The target was a DUF2188 domain-containing protein from Ureaplasma.

Target sequence: MATVAKKSTTKTQSTEKAAPKPTYYLSPYGDKGWKIMKRGGVRVTKVFKTKKEALEYSKTLCKNQEAVIFIQRKDGSFQDVKNYRDE

Starting nanobody, numbered sequentially: QVQLVESGGRLVQTGGSLRLSCAASGDLSNVVEFGWFRQAPGKEREFVAAISWRDGSPYYADSVAGRFTISRDNAKNTVALQMNSLKPEDTAIYYCAAVVYRRGRPIYNYWGQGTQVTVSS

Backbone model:
């Protein structure tokens, strides 16, 4: 097993470990759809026809990225927040 | 319990600017986010902006993005909404809200009493 992992005399890996973990919103989109969008982003991550599909996608997305996601109702009020950073 | 008190709402002219403030008190240990909502006459309440209490990152409704800025001051337990380039469509009662998450329980949104913003032509 070759293990000469250069213990970050280079700054690259340390910088990546310090990067903030993302926050997402699951929000209404258009008349009857739903979107997932990263906080601070300018582009929608994905659009869904149903909230159920959006919720299922969000679990995998947020678990893989150790993200927090805020789940809105149709009127924009917050229904739930899921915190995957603790996992 | 969380208490929220809004201030700063008033009459302004179209194109003007206004800064709203929200003072939070009580047990803030479970607050994850603060937000601003608004309700215009005859309309449903709608989301305006939110800010993470932990790291200060914001999220905006499309209708206000680029014109409004949400900010926080953790030392004073305040949240502010800077509103620029105001339009008559921004006329509403503005509510501060705190988003509290408790494990195994629904989110609780604590609300202030609201502050009136009126944008004249």
């Amino acid at each position: 097993m070759a293990t000469v992992a250069k213990k970050s005399t280079t700054k690259t890996q340390s910088t990546e470990k310090a990067a903030p973990k993302p926050t997402y919103y699951l929000s209404p989109y258009g008349d009857k759809g739903w979107k997932i969008m990263k906080r601070g982003g300018v582009r929608v991550t994905k659009v869904f026809k149903t909230k159920k599909e959006a919720l299922e996608y969000s679990k995998t997305l947020c678990k893989n990225q150790e993200a927090v996601i805020f789940i809105q109702r149709k009127d924009g009020s917050f229904q739930d927040v899921k915190n995957y950073r603790d996992e | 319990q969380v208490q929220l008190v809004e201030s700063g709402g008033r009459l302004v002219q179209t194109g003007g600017s206004l800064r709203l403030s929200c003072a939070a008190s009580g047990d803030l240990s479970n607050v994850v986010e603060f937000g601003w909502f608004r309700q215009a006459p005859g309309k449903e309440r709608e989301f305006v902006a939110a800010i993470s209490w932990r790291d200060g990152s914001p999220y905006y409704a499309d209708s206000v993005a680029g014109r409004f800025t949400i900010s926080r001051d953790n030392a004073k337990n305040t949240v502010a909404l800077q509103m620029n380039s105001l339009k008559p469509e921004d006329t509403a009662i503005y509510y501060c809200a705190a988003v509290v998450y408790r494990r195994g329980r629904p989110i609780y949104n604590y609300w202030g009493q609201g502050t009136q913003v009126t944008v004249s032509s």

All structures and binding outcomes here were predicted by computation, and none was measured.

## Trial 1

Under Y59G and Y101H, predicted affinity held steady, so the starting design remained the reference. In CDR2, Y59 had packed against the target's Y25, M37 and R39 and hydrogen-bonded to S27, whereas glycine only grazed R39 and G40. In CDR3, histidine kept Y101's contact with target V81. The contacts did not explain why losing so much packing was tolerated.

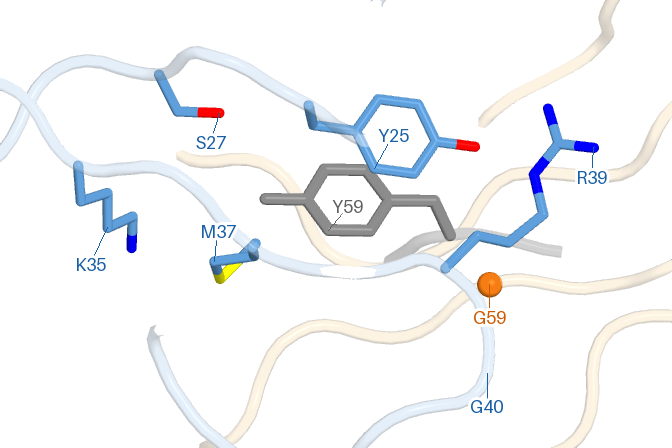
Y59G near target Y25, S27, M37 and R39, with the old side chain gray, the new orange and target residues blue. Throughout, dashed lines are the polar contacts of just the one model drawn; the description keeps to bonds found in a majority of the models.

## Trial 2

The predicted affinity of the E33M, Y59W variant came out about even with the reference, which stayed. In CDR1, methionine gave up E33's hydrogen bond to target Y25 and salt bridge with R39, but still packed against Y25 and F70 and also reached F78. Tryptophan kept only Y59's contact with Y25. Hydrophobic packing may have offset the lost polar bonds.

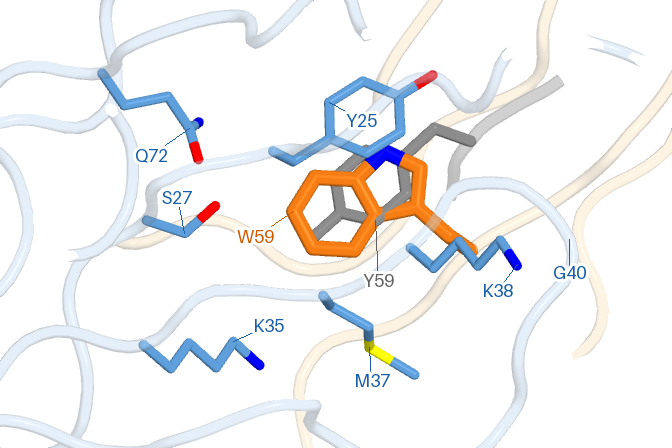
Y59W near target Y25, S27 and M37.

## Trial 3

For the S52R, Y59R variant, expected binding was far weaker than the reference's. No reliable pose emerged. Both CDR2 positions had lain against target R39, so the added positive charges may have been repelled.

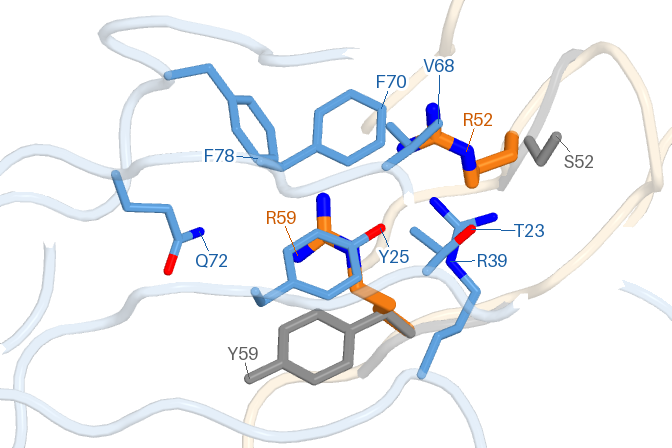
Y59R and S52R, overlaid on the reference pose, near target Y25 and R39.

## Trial 4

With S52G and S57K in place, predicted binding was stronger, and this variant became the reference. Like the serines they replaced, G52 brushed target R39 and K57 packed against it. The gains lay elsewhere: binder D55 formed a salt bridge with R39, and framework F47 made a backbone hydrogen bond with target D75. CDR2 may have settled more favorably, though neither edit was tested alone.

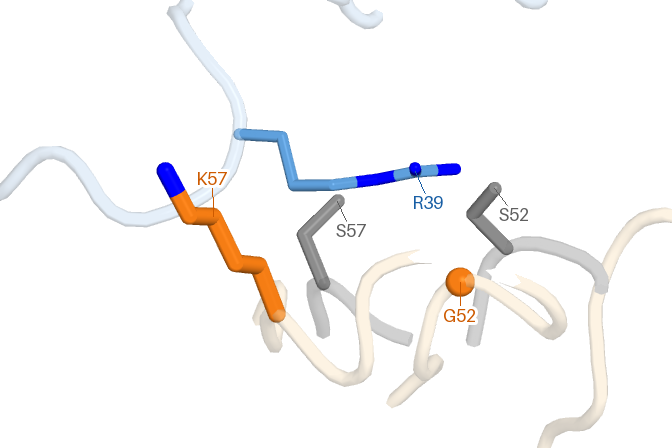
S57K and S52G beside target R39.

## Trial 5

Under D55E, I107Y and N109G, predicted affinity fell sharply, leaving no dependable pose. D55 had paired with target R39, I107 in CDR3 had packed along F78 to V81, and N109 had hydrogen-bonded to F78's backbone. A longer acid or a bulkier ring may have fitted poorly, but the effects could not be separated.

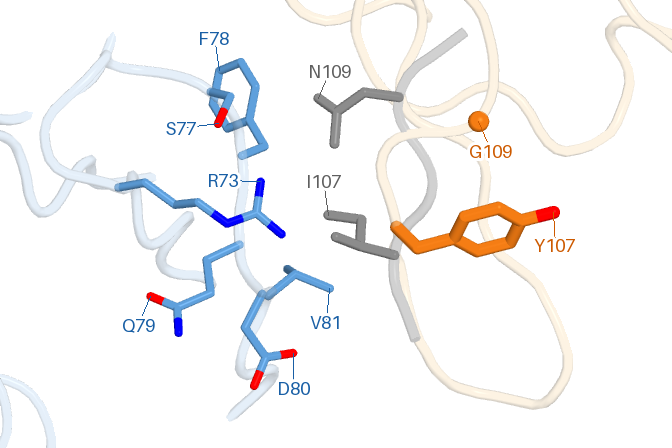
I107Y and N109G, overlaid on the reference pose, near target F78 to V81.

## Trial 6

The predicted affinity of the Y101K, Y108T variant came out ahead, making it the reference. Lysine made only glancing contact with target V81, where Y101 had packed, and neither residue at 108 touched the target consistently. The contacts did not account for the gain from these CDR3 edits.

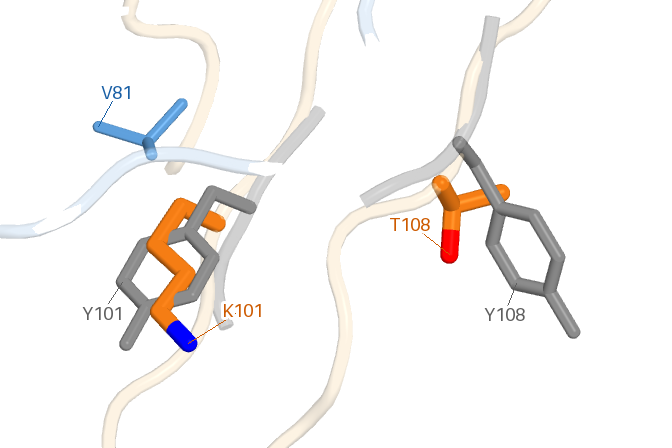
Y101K and Y108T, shown with target V81.

## Trial 7

For the E33Y, I107G, N109L variant, binding was expected to be much weaker, and its placement was uncertain. Tyrosine could not keep E33's salt bridge with target R39, glycine removed I107's packing side chain, and leucine lacked N109's hydrogen-bonding group. These losses may have compounded.

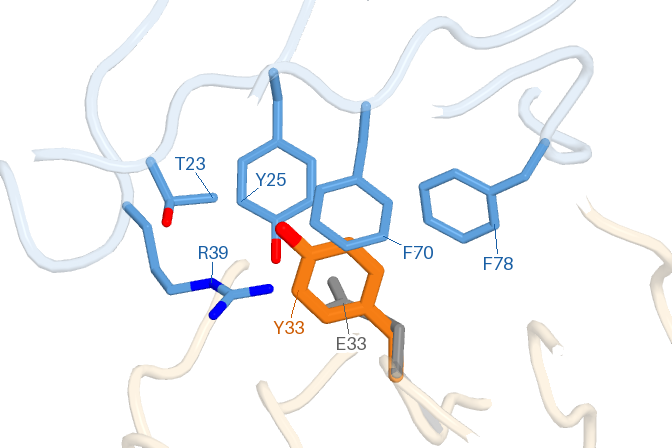
E33Y, overlaid on the reference pose, near target Y25, R39 and F70.

## Trial 8

With G52Q and N109V in place, predicted binding was far weaker than for the reference, with no trustworthy pose. Glutamine may have crowded the spot where G52 skimmed target R39, while valine could not reproduce N109's side-chain hydrogen bond to F78.

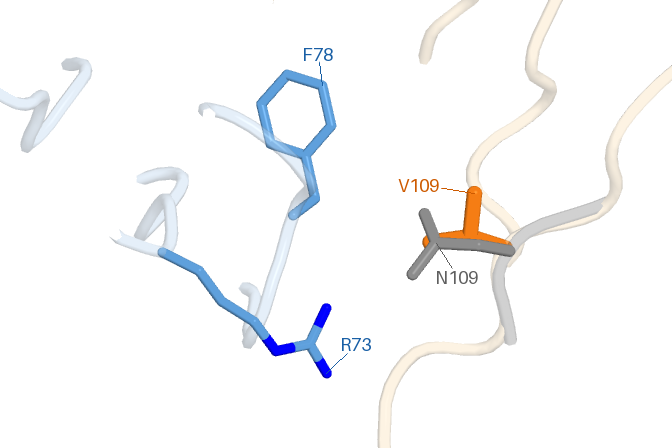
N109V, overlaid on the reference pose, near target R73 and F78.

## Trial 9

Under K57G and I107R, predicted affinity dropped steeply, and the binder had no clear placement. Glycine removed the side chain that had rested on target R39. Arginine put a charge where I107 had lain against F78 and V81, plausibly a poor match for those hydrophobic residues.

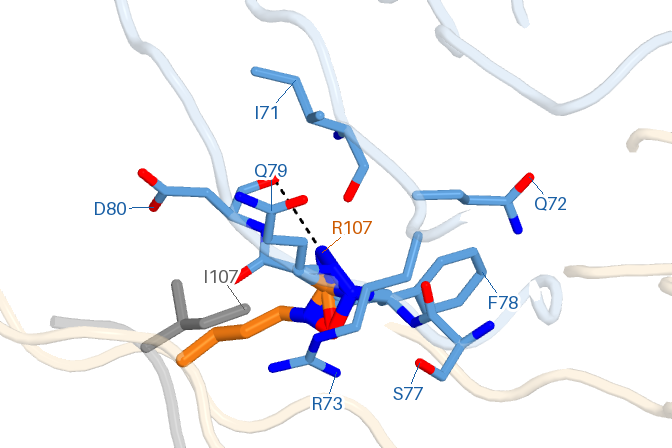
I107R near target F78, Q79 and D80.

## Trial 10

The predicted affinity of the V32I, V100N variant came out level, leaving the reference unchanged. In CDR1, isoleucine kept V32's packing against target F70 and extended to V81. Position 100 in CDR3 made no lasting contact either way. The added reach brought no evident benefit in this pairing.

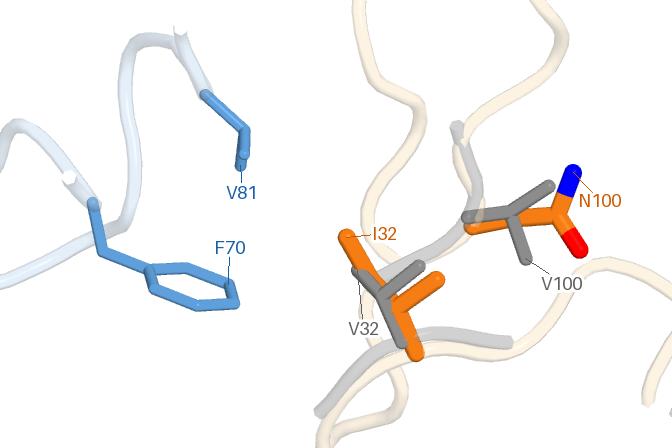
V32I and V100N, shown with target F70 and V81.

## Trial 11

For the D55V, Y59E variant, expected binding was far below the reference's, and no credible pose emerged. Valine erased D55's salt bridge with target R39. Glutamate replaced the ring lying on Y25 and M37 with a charge, which may have been costly to bury.

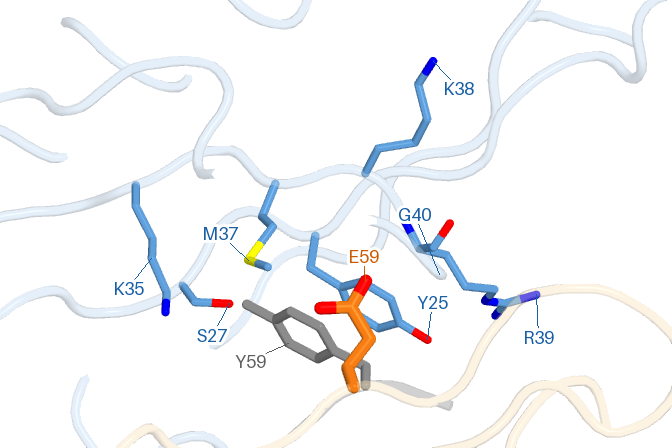
Y59E, overlaid on the reference pose, near target Y25, S27 and M37.

## Trial 12

With E33D and G52M in place, predicted binding was much weaker. Yet aspartate retained the bonds to target Y25 and R39 and the packing on F70, losing only the packing on Y25. Methionine pressed against T23 and R39, and binder K57 gained a backbone hydrogen bond to R39. These contacts did not explain the decline, though bulk at 52 may have strained the fit.

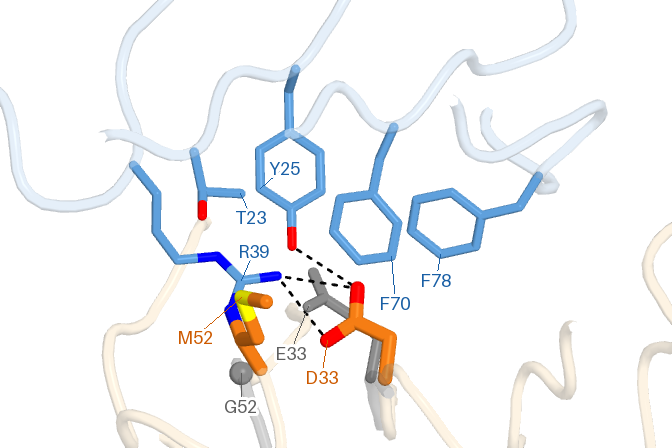
E33D and G52M near target T23, Y25, R39 and F70.

## Trial 13

Under D55E and Y59E, predicted affinity went down heavily, without a reliable pose. Position 55 stayed acidic this time, but the longer side chain may have misaligned with target R39. Glutamate at 59 again removed the aromatic packing on Y25 and M37.

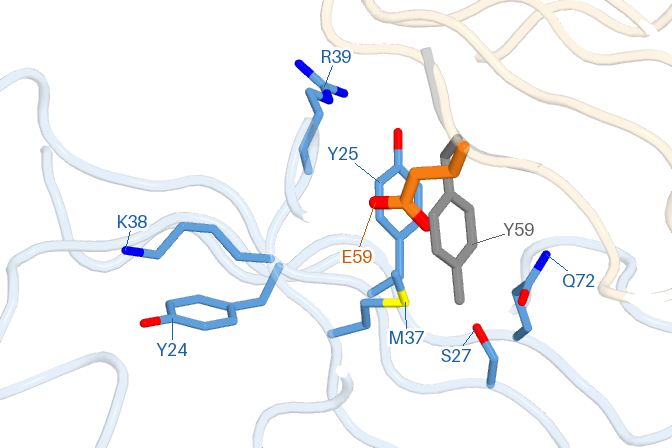
Y59E, overlaid on the reference pose, near target Y25, M37 and R39.

## Trial 14

The predicted affinity of the N30Y, V32L variant came out higher, and it became the reference. Leucine kept the contact with target F70 and added V81, while binder E33 gained packing against F78. Position 30 in CDR1 had no persistent contact before or after. Isoleucine had also reached V81 without a gain, so leucine's shape or an indirect effect of Y30 may have mattered.

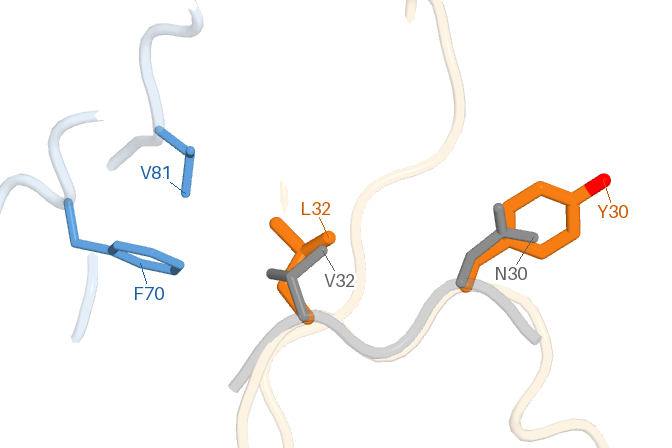
V32L and N30Y, shown with target F70 and V81.

## Trial 15

For the D55Y, I107M variant, binding was expected to be far weaker. Tyrosine lost D55's salt bridge with target R39 and found no stable contact. Methionine kept I107's partners and added F70, but the binder's L32 lost V81, E33 lost F78, and P58 lost its backbone hydrogen bond with G40. An extra local contact thus accompanied an apparent loosening across the interface.

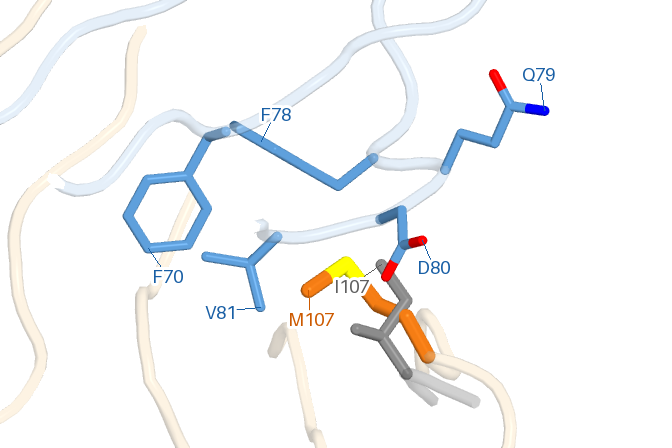
I107M near target F70 and F78 to V81.

## Trial 16

With E33D, P58G and N109S in place, predicted binding was stronger, and the variant became the reference. D33 kept the bonds to target Y25 and R39 and the contact with F70, but no longer packed against Y25 or F78. G58 preserved the backbone hydrogen bond with G40, while S109 gave up the bond to F78. Elsewhere, binder A50 gained packing against Y25, and D55 against R39.

A more flexible CDR2 may have allowed a closer fit. The result also cast suspicion on G52M in trial 12, and suggested that N109's hydrogen bond was dispensable.

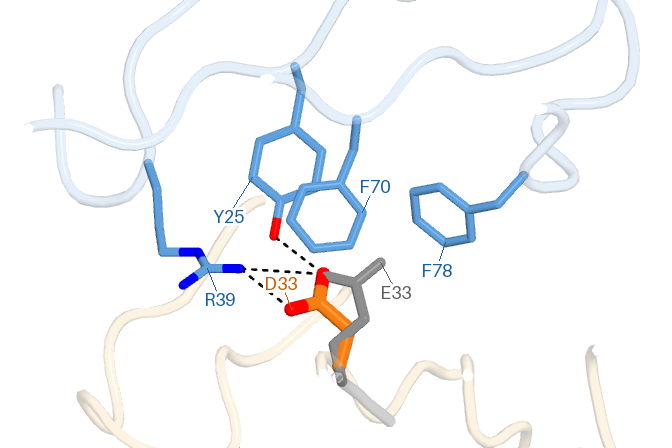
E33D near target Y25, R39, F70 and F78.

## Trial 17

Under L32D and G52D, predicted affinity fell far below the reference's, and no convincing pose remained. D32 placed a charge where leucine had met the target's hydrophobic F70 and V81. D52 might have paired with R39, but every variant with a residue larger than serine there had fared badly, suggesting limited room.

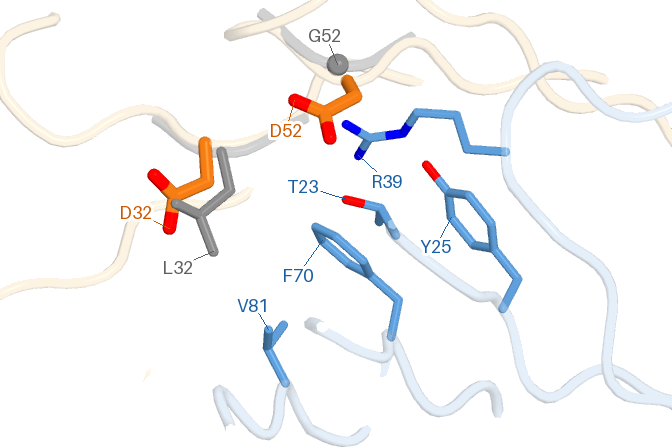
L32D and G52D, overlaid on the reference pose, near target R39, F70 and V81.

## What the predictions favored

The best design came from trial 16, with predicted binding far stronger than the start's and a confidently modelled interface. It carried N30Y, V32L, E33D, S52G, S57K, P58G, Y101K, Y108T and N109S.

Final sequence: QVQLVESGGRLVQTGGSLRLSCAASGDLSYVLDFGWFRQAPGKEREFVAAIGWRDGKGYYADSVAGRFTISRDNAKNTVALQMNSLKPEDTAIYYCAAVVKRRGRPITSYWGQGTQVTVSS

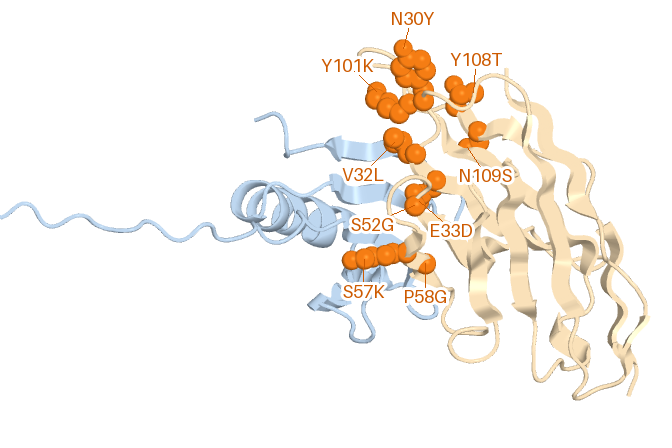
The final complex, with the target pale blue, the binder pale orange and side chains differing from the start as orange spheres.

The predictions favored hydrophobic cover for the target's F70, F78 and V81, supplied by the binder's L32, V99 and I107 and framework F37 and F47. Around target R39 they favored short acids at 33 and 55, with K57 packed alongside and glycines at 52 and 58. Binder A50 and Y59 covered target Y25, with Y59 also meeting M37 and S27, while framework D62 paired with K35.

The changes to avoid were anything larger than serine at 52, a charge at 32 or 59, and replacement of D55 or I107. Position 59 tolerated glycine and tryptophan, and 109 tolerated serine, whereas glycine, leucine and valine at 109 appeared only in poor variants. Because edits always came in groups, these preferences remained inferences.